# Design review: a minibinder against a Spirochaetota phosphoribosyltransferase domain-containing protein

The target is a phosphoribosyltransferase domain-containing protein from Spirochaetota.

Target sequence: MRCRSVEYCFDSAFPLFRYAGDVRTAVLAYKSGGRRSLAHFFAEVIAQMLQERFPGRIVVTVPPRPGKLRRKGWDQMEDIARLLERHHGIVVRRILTRADGLQQKALDLQGRAANMRGKIGIAKIFMRQPCAVPSDPVLLDDVLTTGATLSECARALKAAGSVRVDAVAIAAD

Starting binder sequence: MSREEKKKKIKEMLKIAIKKSEKGVVAAAIDILFQFDDNGFTEEDFEEFRPLIRKFAKKFIKYQ

A model of the two together, with the target as the first chain:
């Protein structure tokens, strides 16, 4: 397991698999290739990791980019989240959102638009509900590369009251 | 081979993979699941495999 806590807002990150070989092929087939049935396999392995390392913790999903959702018509993390809820009784909260749709104009006009792209925050409906934000959530994502997305999620959660944020990803590069 | 025969074959392959010492079986499990998707199995069909996938997951995570 690889953890980079020095620059990141999350406290730890635990990838299930190394992002190489057959795992890379499977993850790409799942997230980009429309092989939605792979969610069943990933959900079982994720559930076991959560039970072993993070018993009783509330899961918070990393929100999809709106452009990818429109092109694909489905959210790979939502499929996994539903299986975790249905078959393992894991509490999943969908309290994070991306500002891509609301921030598109700002991203195009500013020289730092790439730094604002995919900006993540607490969805407005939950901003006045302090109990909606868990104190020690576990973030769930598909691939850990730089950690930037997970760090932004953790920043938003901690700004809203979370004390500790850990993360589980299907794979890390 | 019929749909039901294909499912039975996949289940037997999963059982064999689980009995091995886990090392190197991740790729085999993934290939089996690709065959599952290639054969057009529904989400209801997945219920027949879930106990075996769960058993694999328990072994895999224990050895991480």
């Amino acid at each position: 397991m690889r953890c980079r806590s020095v620059e990141y807002c999350f406290d730890s990150a635990f990838p299930l698999f190394r992002y190489a070989g057959d795992v890379r092929t499977a993850v790409l087939a799942y997230k980009s290739g429309g092989r939605r049935s792979l969610a069943h396999f990933f959900a079982e392995v994720i559930a076991q990791m959560l039970q072993e390392r993070f018993p009783g913790r509330i899961v918070v999903t990393v929100p999809p980019r709106p452009g990818k959702l429109r092109r694909k018509g489905w959210d790979q993390m939502e499929d996994i989240a539903r299986l975790l809820e249905r078959h393992h009784g894991i509490v999943v909260r969908r309290i994070l959102t991306r500002a891509d749709g609301l921030q598109q104009k700002a991203l195009d006009l500013q020289g730092r638009a790439a730094n604002m792209r995919g900006k993540i925050g607490i969805a407005k409906i939950f901003m006045r509900q302090p109990c909606a934000v868990p104190s020690d959530p576990v973030l769930l994502d598909d691939v850990l590369t730089t950690g930037a997305t997970l760090s932004e999620c953790a920043r938003a959660l901690k700004a809203a009251g979370s004390v500790r944020v850990d993360a589980v990803a299907i794979a890390a590069d | 081979m019929s749909r039901e025969e294909k499912k039975k074959k996949i289940k037997e392959m999963l059982k064999i993979a689980i009995k091995k010492s886990e090392k190197g079986v991740v790729a085999a499990a993934i290939d089996i699941l690709f065959q599952f998707d290639d054969n057009g199995f529904t989400e209801e069909d997945f219920e027949e495999f879930r106990p075996l996938i769960r058993k694999f997951a328990k072994k895999f995570i224990k050895y991480q």

All structures and binding outcomes described here come from computation, not from measurement.

## Round 1: E43→S + R54→A + Q64→R

Together, these substitutions are predicted to be neutral, and the starting design remains the baseline. In binder helix 3, A54 gives up the arginine's packing and salt bridge with target E44, and I53 loses contact with target F41. Binder positions 43 and 64 are marginal to the interface before and after. The salt bridge therefore seems dispensable here, perhaps because binder R50 also pairs with target E44.

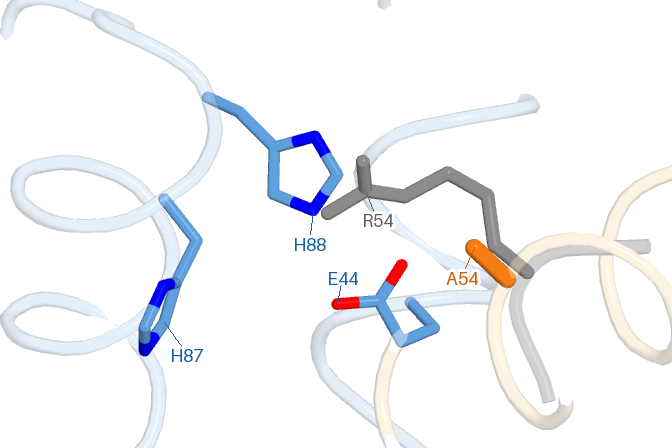
Binder R54→A near target E44, H87 and H88, with the old side chain in gray, the new one in orange and target residues in blue. These views use one predicted model apiece and draw its polar contacts as dashes; the description keeps to bonds found in a majority of the models.

## Round 2: L33→F

L33→F is predicted to improve binding greatly and becomes part of the baseline. The leucine, in binder helix 2, rests against target L38 and F41. Phenylalanine keeps both contacts and adds packing and a backbone hydrogen bond with target S37. Binder V26 and I30 gain contacts with target D22 and T25, respectively, although binder I53 loses some packing. The larger aromatic ring probably fills this mostly hydrophobic patch more completely.

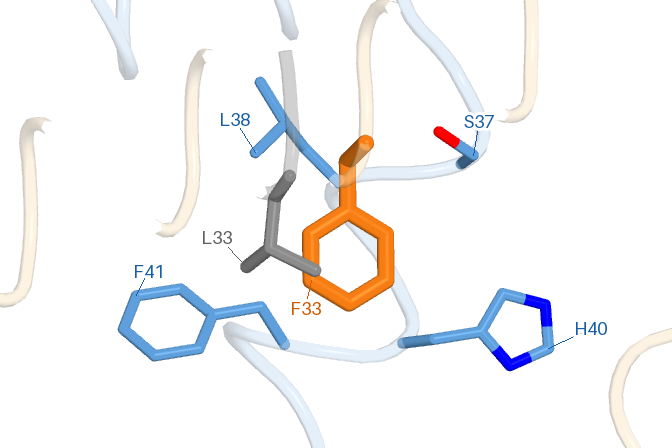
Binder L33→F with target S37, L38, H40 and F41.

## Round 3: F46→I

This substitution is computed to be favorable and is carried forward. In binder helix 3, F46 lies against target S37 and H40, whereas isoleucine retains only H40. Binder F34 also loses a backbone hydrogen bond to target R35. These losses do not explain the gain, though a smaller side chain may fit more easily now that binder F33 also meets target S37.

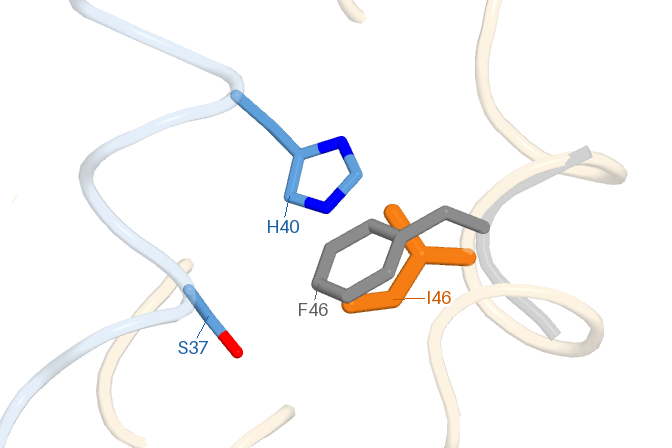
Binder F46→I beside target S37 and H40.

## Round 4: V26→M

V26→M is predicted to impair binding, so the baseline keeps valine. From binder helix 2, V26 contacts target F17, D22 and V23, and methionine extends that reach to A26, F41 and F42. Meanwhile, binder D37 loses its hydrogen bond to the backbone of target S37. Accommodating the longer side chain may disturb polar contacts farther along the helix, outweighing the added packing.

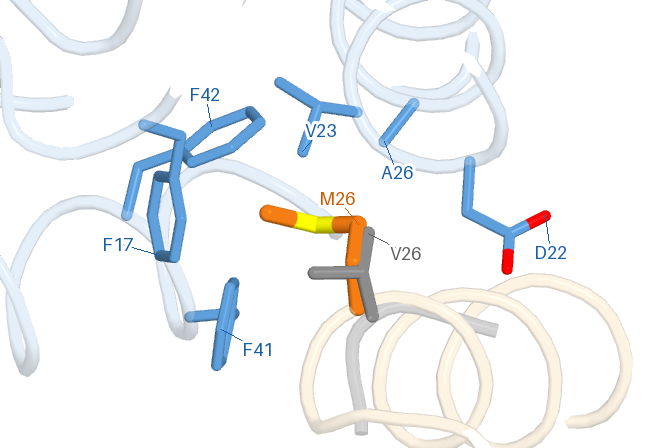
Binder V26→M among target F17, D22, V23, A26, F41 and F42.

## Round 5: F34→Y + R54→P + I61→E

The combination is predicted to destabilize the complex severely and is dropped. Binder Y34 preserves the phenylalanine's contacts with target A29 and R35, but P54 loses the salt bridge to target E44, and E61 loses the isoleucine's packing against target Q48. The hydrogen bond from binder D37 to the target S37 backbone also disappears. Proline could distort helix 3, and glutamate is a poor substitute for a nonpolar contact, but their effects cannot be separated from the tyrosine's.

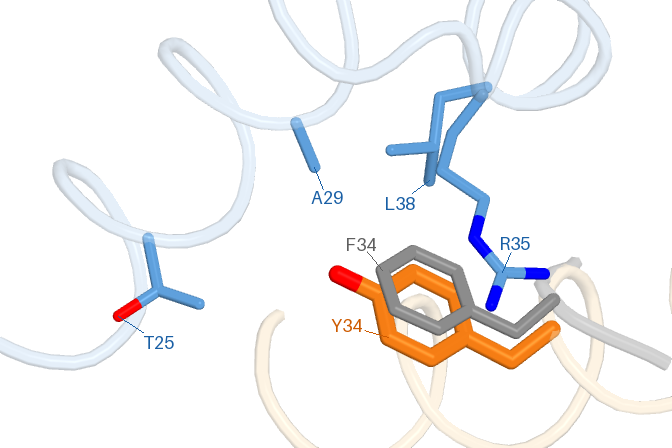
Binder F34→Y with target T25, A29, R35 and L38.

## Round 6: A27→G

A27→G is computed to be strongly unfavorable, and alanine stays. Binder A27 only grazes target D22. Glycine gains a backbone hydrogen bond to that residue, while binder D37 loses its bond to the target S37 backbone. Because glycine favors helices much less than alanine does, the penalty may reflect a less settled helix 2 more than any local contact.

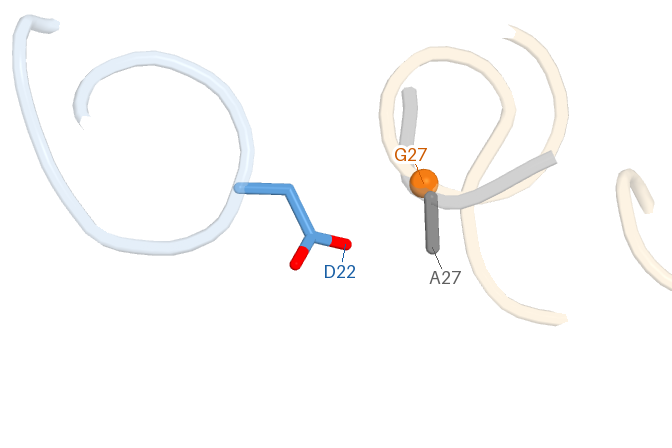
Binder A27→G next to target D22.

## Round 7: F36→E + I46→F + R54→Q

This set is predicted to be highly deleterious, leaving the baseline unchanged. Binder position 36 loses a faint contact with target S37, F46 regains packing there, and Q54 replaces the salt bridge to target E44 with a hydrogen bond. Elsewhere, binder F33 loses its packing against target L38 and F41, and binder A29 also comes off F41. Disruption of that hydrophobic patch is a plausible cause, though it cannot be assigned to one substitution.

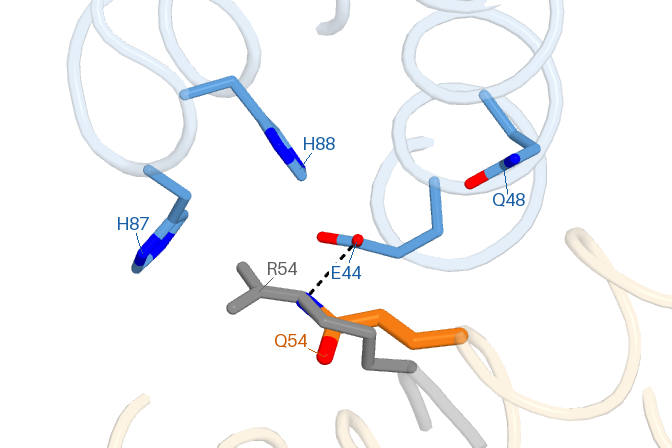
Binder R54→Q near target E44, Q48, H87 and H88.

## Round 8: I46→P + R50→S + I53→F

These changes are predicted to impair binding substantially and are not kept. Binder R50 hydrogen-bonds to target H40 and H87 and forms a salt bridge with E44, while the short serine scarcely reaches E44. Binder P46 still meets target H40, and F53 packs more closely than isoleucine against target H40 and E44. Binder D37 again loses its bond to the target S37 backbone. Both the missing polar contacts and a proline within helix 3 may contribute.

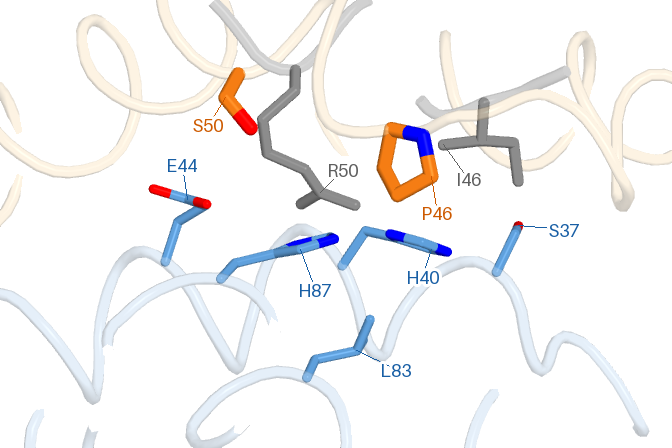
Binder R50→S + I46→P with target S37, H40, E44, L83 and H87.

## Round 9: A27→V + A29→S + A57→K

Replacing these alanines is computed to be very unfavorable, so all are retained. Binder V27 now packs against target D22, and S29 stays on target F41, but K57 loses the alanine's close fit against target E44 and V45. The binder shifts on the target, and its V26 separates from target D22 and V23. One reading is that a larger side chain at 27 or 57 crowds the interface.

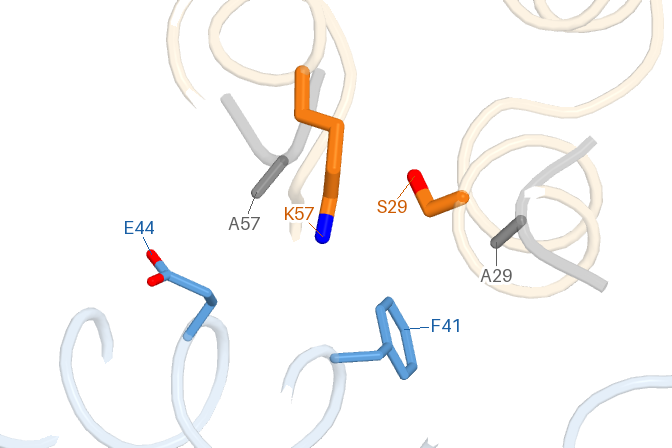
Binder A57→K + A29→S near target F41 and E44, with the old binder superimposed on the new pose.

## Round 10: Q64→N

Q64→N is predicted to be neutral and is not adopted. The binder's C-terminal glutamine lies against target M49, whereas the shorter asparagine finds no lasting partner. That contact appears to contribute little, as might be expected at a flexible chain end.

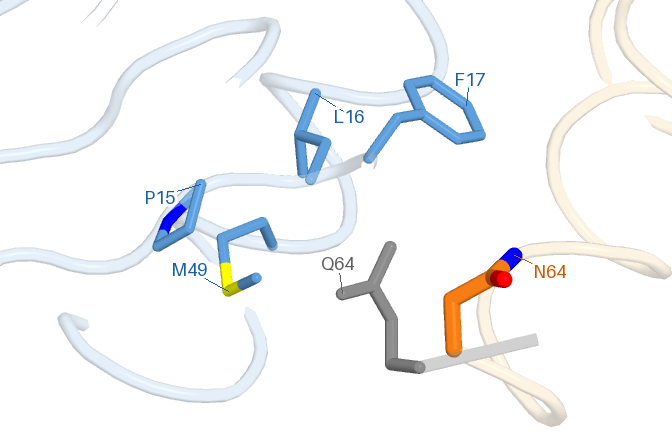
Binder Q64→N near target P15, L16, F17 and M49.

## Round 11: F34→W + D37→N + A57→L

This trio is predicted to destabilize the complex markedly, and the baseline stands. Binder W34 keeps the contacts with target A29 and R35. Binder N37, lacking aspartate's charge, loses the salt bridge to target R35, and the hydrogen bonds to target S37 go as well. Binder L57 touches target E44 but no longer V45. Losing the D37 network is a likely cost, although added bulk at 34 or 57 could also matter.

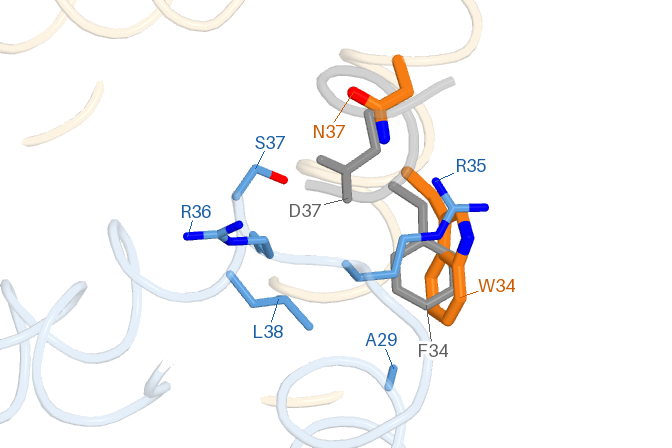
Binder F34→W + D37→N with target A29, R35, R36, S37 and L38.

## Round 12: F60→M

The computed effect of F60→M is neither favorable nor unfavorable, and phenylalanine remains. Near the end of binder helix 3, either side chain covers target F17, F41 and V45, and with methionine, binder I53 gains contact with target E44. This position seems to call for hydrophobic bulk without requiring an aromatic ring.

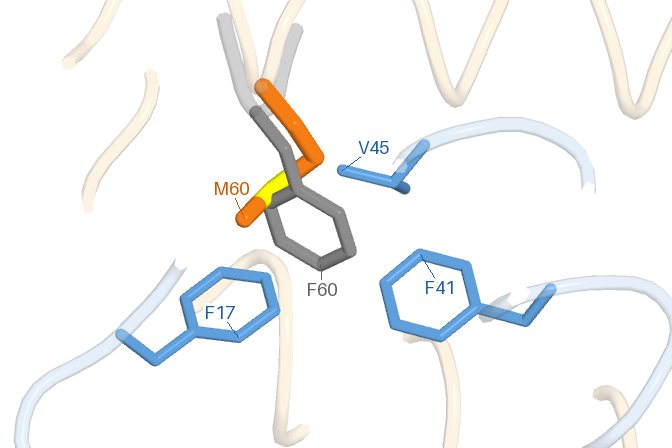
Binder F60→M against target F17, F41 and V45.

## Round 13: F33→L

Restoring leucine is predicted to be deleterious, so F33 stays. Binder L33 still contacts target L38 and F41 but not S37. Binder V26 and I30 lose packing against target V23 and T25, respectively, and binder D37 loses its salt bridge to target R35. New contacts from binder F34 apparently do not compensate. As in round 2, the ring at 33 seems to help seat the whole of helix 2.

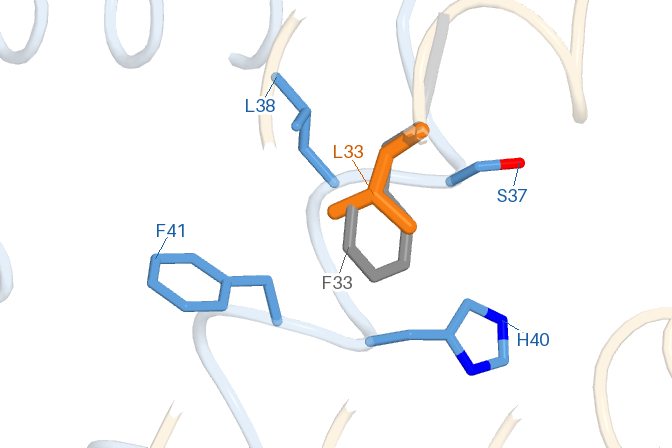
Binder F33→L with target S37, L38, H40 and F41.

## Round 14: E47→D + R50→L + I61→L

The predicted result is neutral, and none of these substitutions is carried forward. Binder L50 gives up arginine's hydrogen bonds and salt bridge but packs against target E44 and H87. Binder D47 keeps the hydrogen bond to target H87 and adds a salt bridge to R86, while binder L61 contacts target V45 as well as Q48. Binder R54 gains hydrogen bonds to target H87 and H88. These gains may offset the losses, suggesting that R50 is replaceable in a suitable setting.

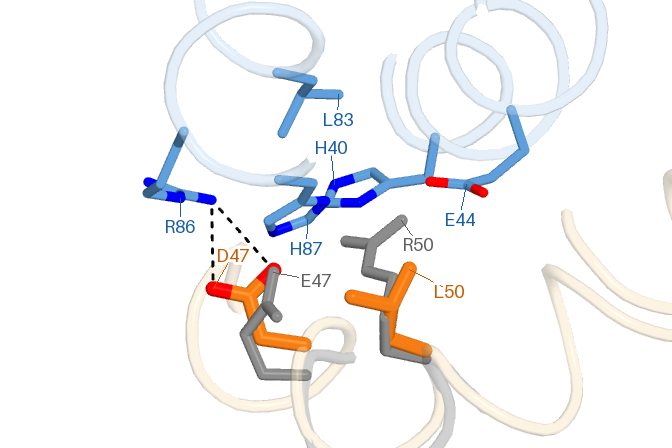
Binder R50→L + E47→D near target H40, E44, L83, R86 and H87.

## Round 15: K58→Y

K58→Y is predicted to leave binding about the same, and the baseline keeps lysine. Both side chains lie against target Q48 from binder helix 3, and the variant adds a contact between binder I61 and target V45. Neither the positive charge nor the ring appears to offer an advantage at this position.

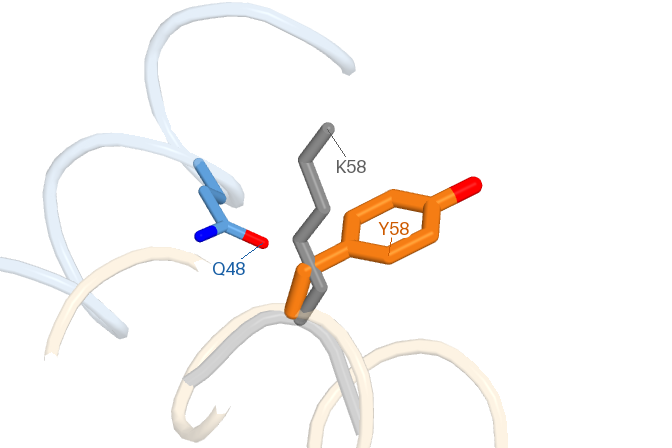
Binder K58→Y beside target Q48.

## Round 16: K20→M + V26→M + F56→L

These substitutions are together predicted to stabilize the complex and form the new baseline. Binder M26 keeps valine's contacts with target F17, D22 and V23 and adds F41, which binder L56 contacts as the phenylalanine did. Position 20, in a binder loop, has no persistent target contact in either form. Binder I46, E47 and I53 gain packing against target S37, H87 and E44, respectively, while binder R50 loses its hydrogen bonds to target H40 and H87.

V26→M alone is computed to be unfavorable in round 4, so the gain depends on at least one accompanying change. The smaller L56 may leave room for methionine around target F41, but a contribution from M20 cannot be excluded. This time, binder D37 keeps its bond to the target S37 backbone.

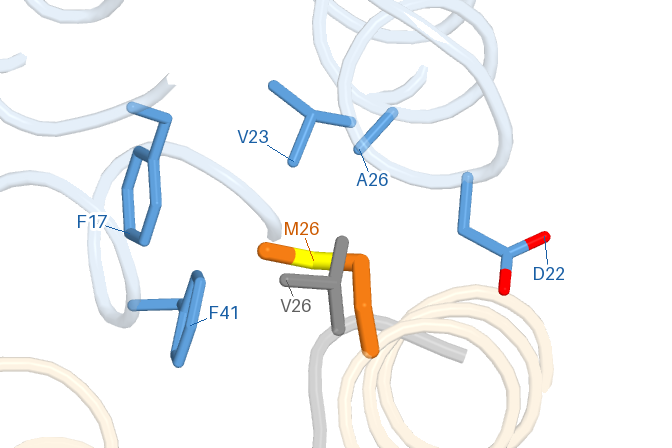
Binder V26→M among target F17, D22, V23, A26 and F41.

## The best design and what the target favors

The round 16 design is the best overall and is predicted to bind far better than the starting design. It carries K20→M + V26→M + L33→F + F46→I + F56→L.

Final binder sequence: MSREEKKKKIKEMLKIAIKMSEKGVMAAAIDIFFQFDDNGFTEEDIEEFRPLIRKLAKKFIKYQ

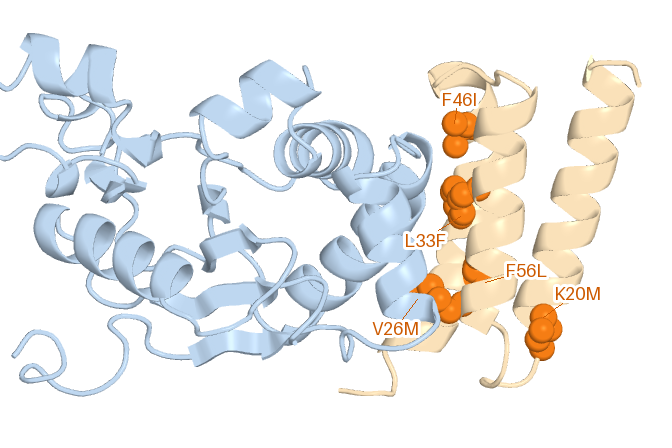
The whole final complex, with the target in pale blue, the binder in pale orange and side chains that differ from the start as orange spheres.

The predictions favor a hydrophobic face on binder helix 2 that covers target F17, L38 and F41. Phenylalanine at binder position 33 has the clearest support, outperforming leucine in both directions of exchange. Binder A29, I30 and F34 complete this face, and methionine at 26 is favored only in the variant that also carries M20 and L56. Beside this patch, binder D37 pairs with target R35 and hydrogen-bonds to S37. Every variant that loses the bond to the S37 backbone is predicted to bind worse, although no round changes the aspartate alone.

On binder helix 3, the predictions prefer isoleucine to phenylalanine at 46. The best design places nonpolar side chains at 56, 57, 60 and 61 over target F17, F41, V45 and M49, with methionine an acceptable alternative at 60. Binder E47, R50 and R54 engage the polar region around target E44, R86 and H87, where more than one arrangement is tolerated. Binder positions 43, 58 and 64 also accept the changes tried.

The predictions argue against glycine at binder position 27. Less directly, since the evidence comes from combined substitutions, they also disfavor proline within helix 3, large side chains at 57, and glutamate at 36 or 61. Extra contacts appear worthwhile only when the packing of binder F33 and the polar network of D37 remain intact.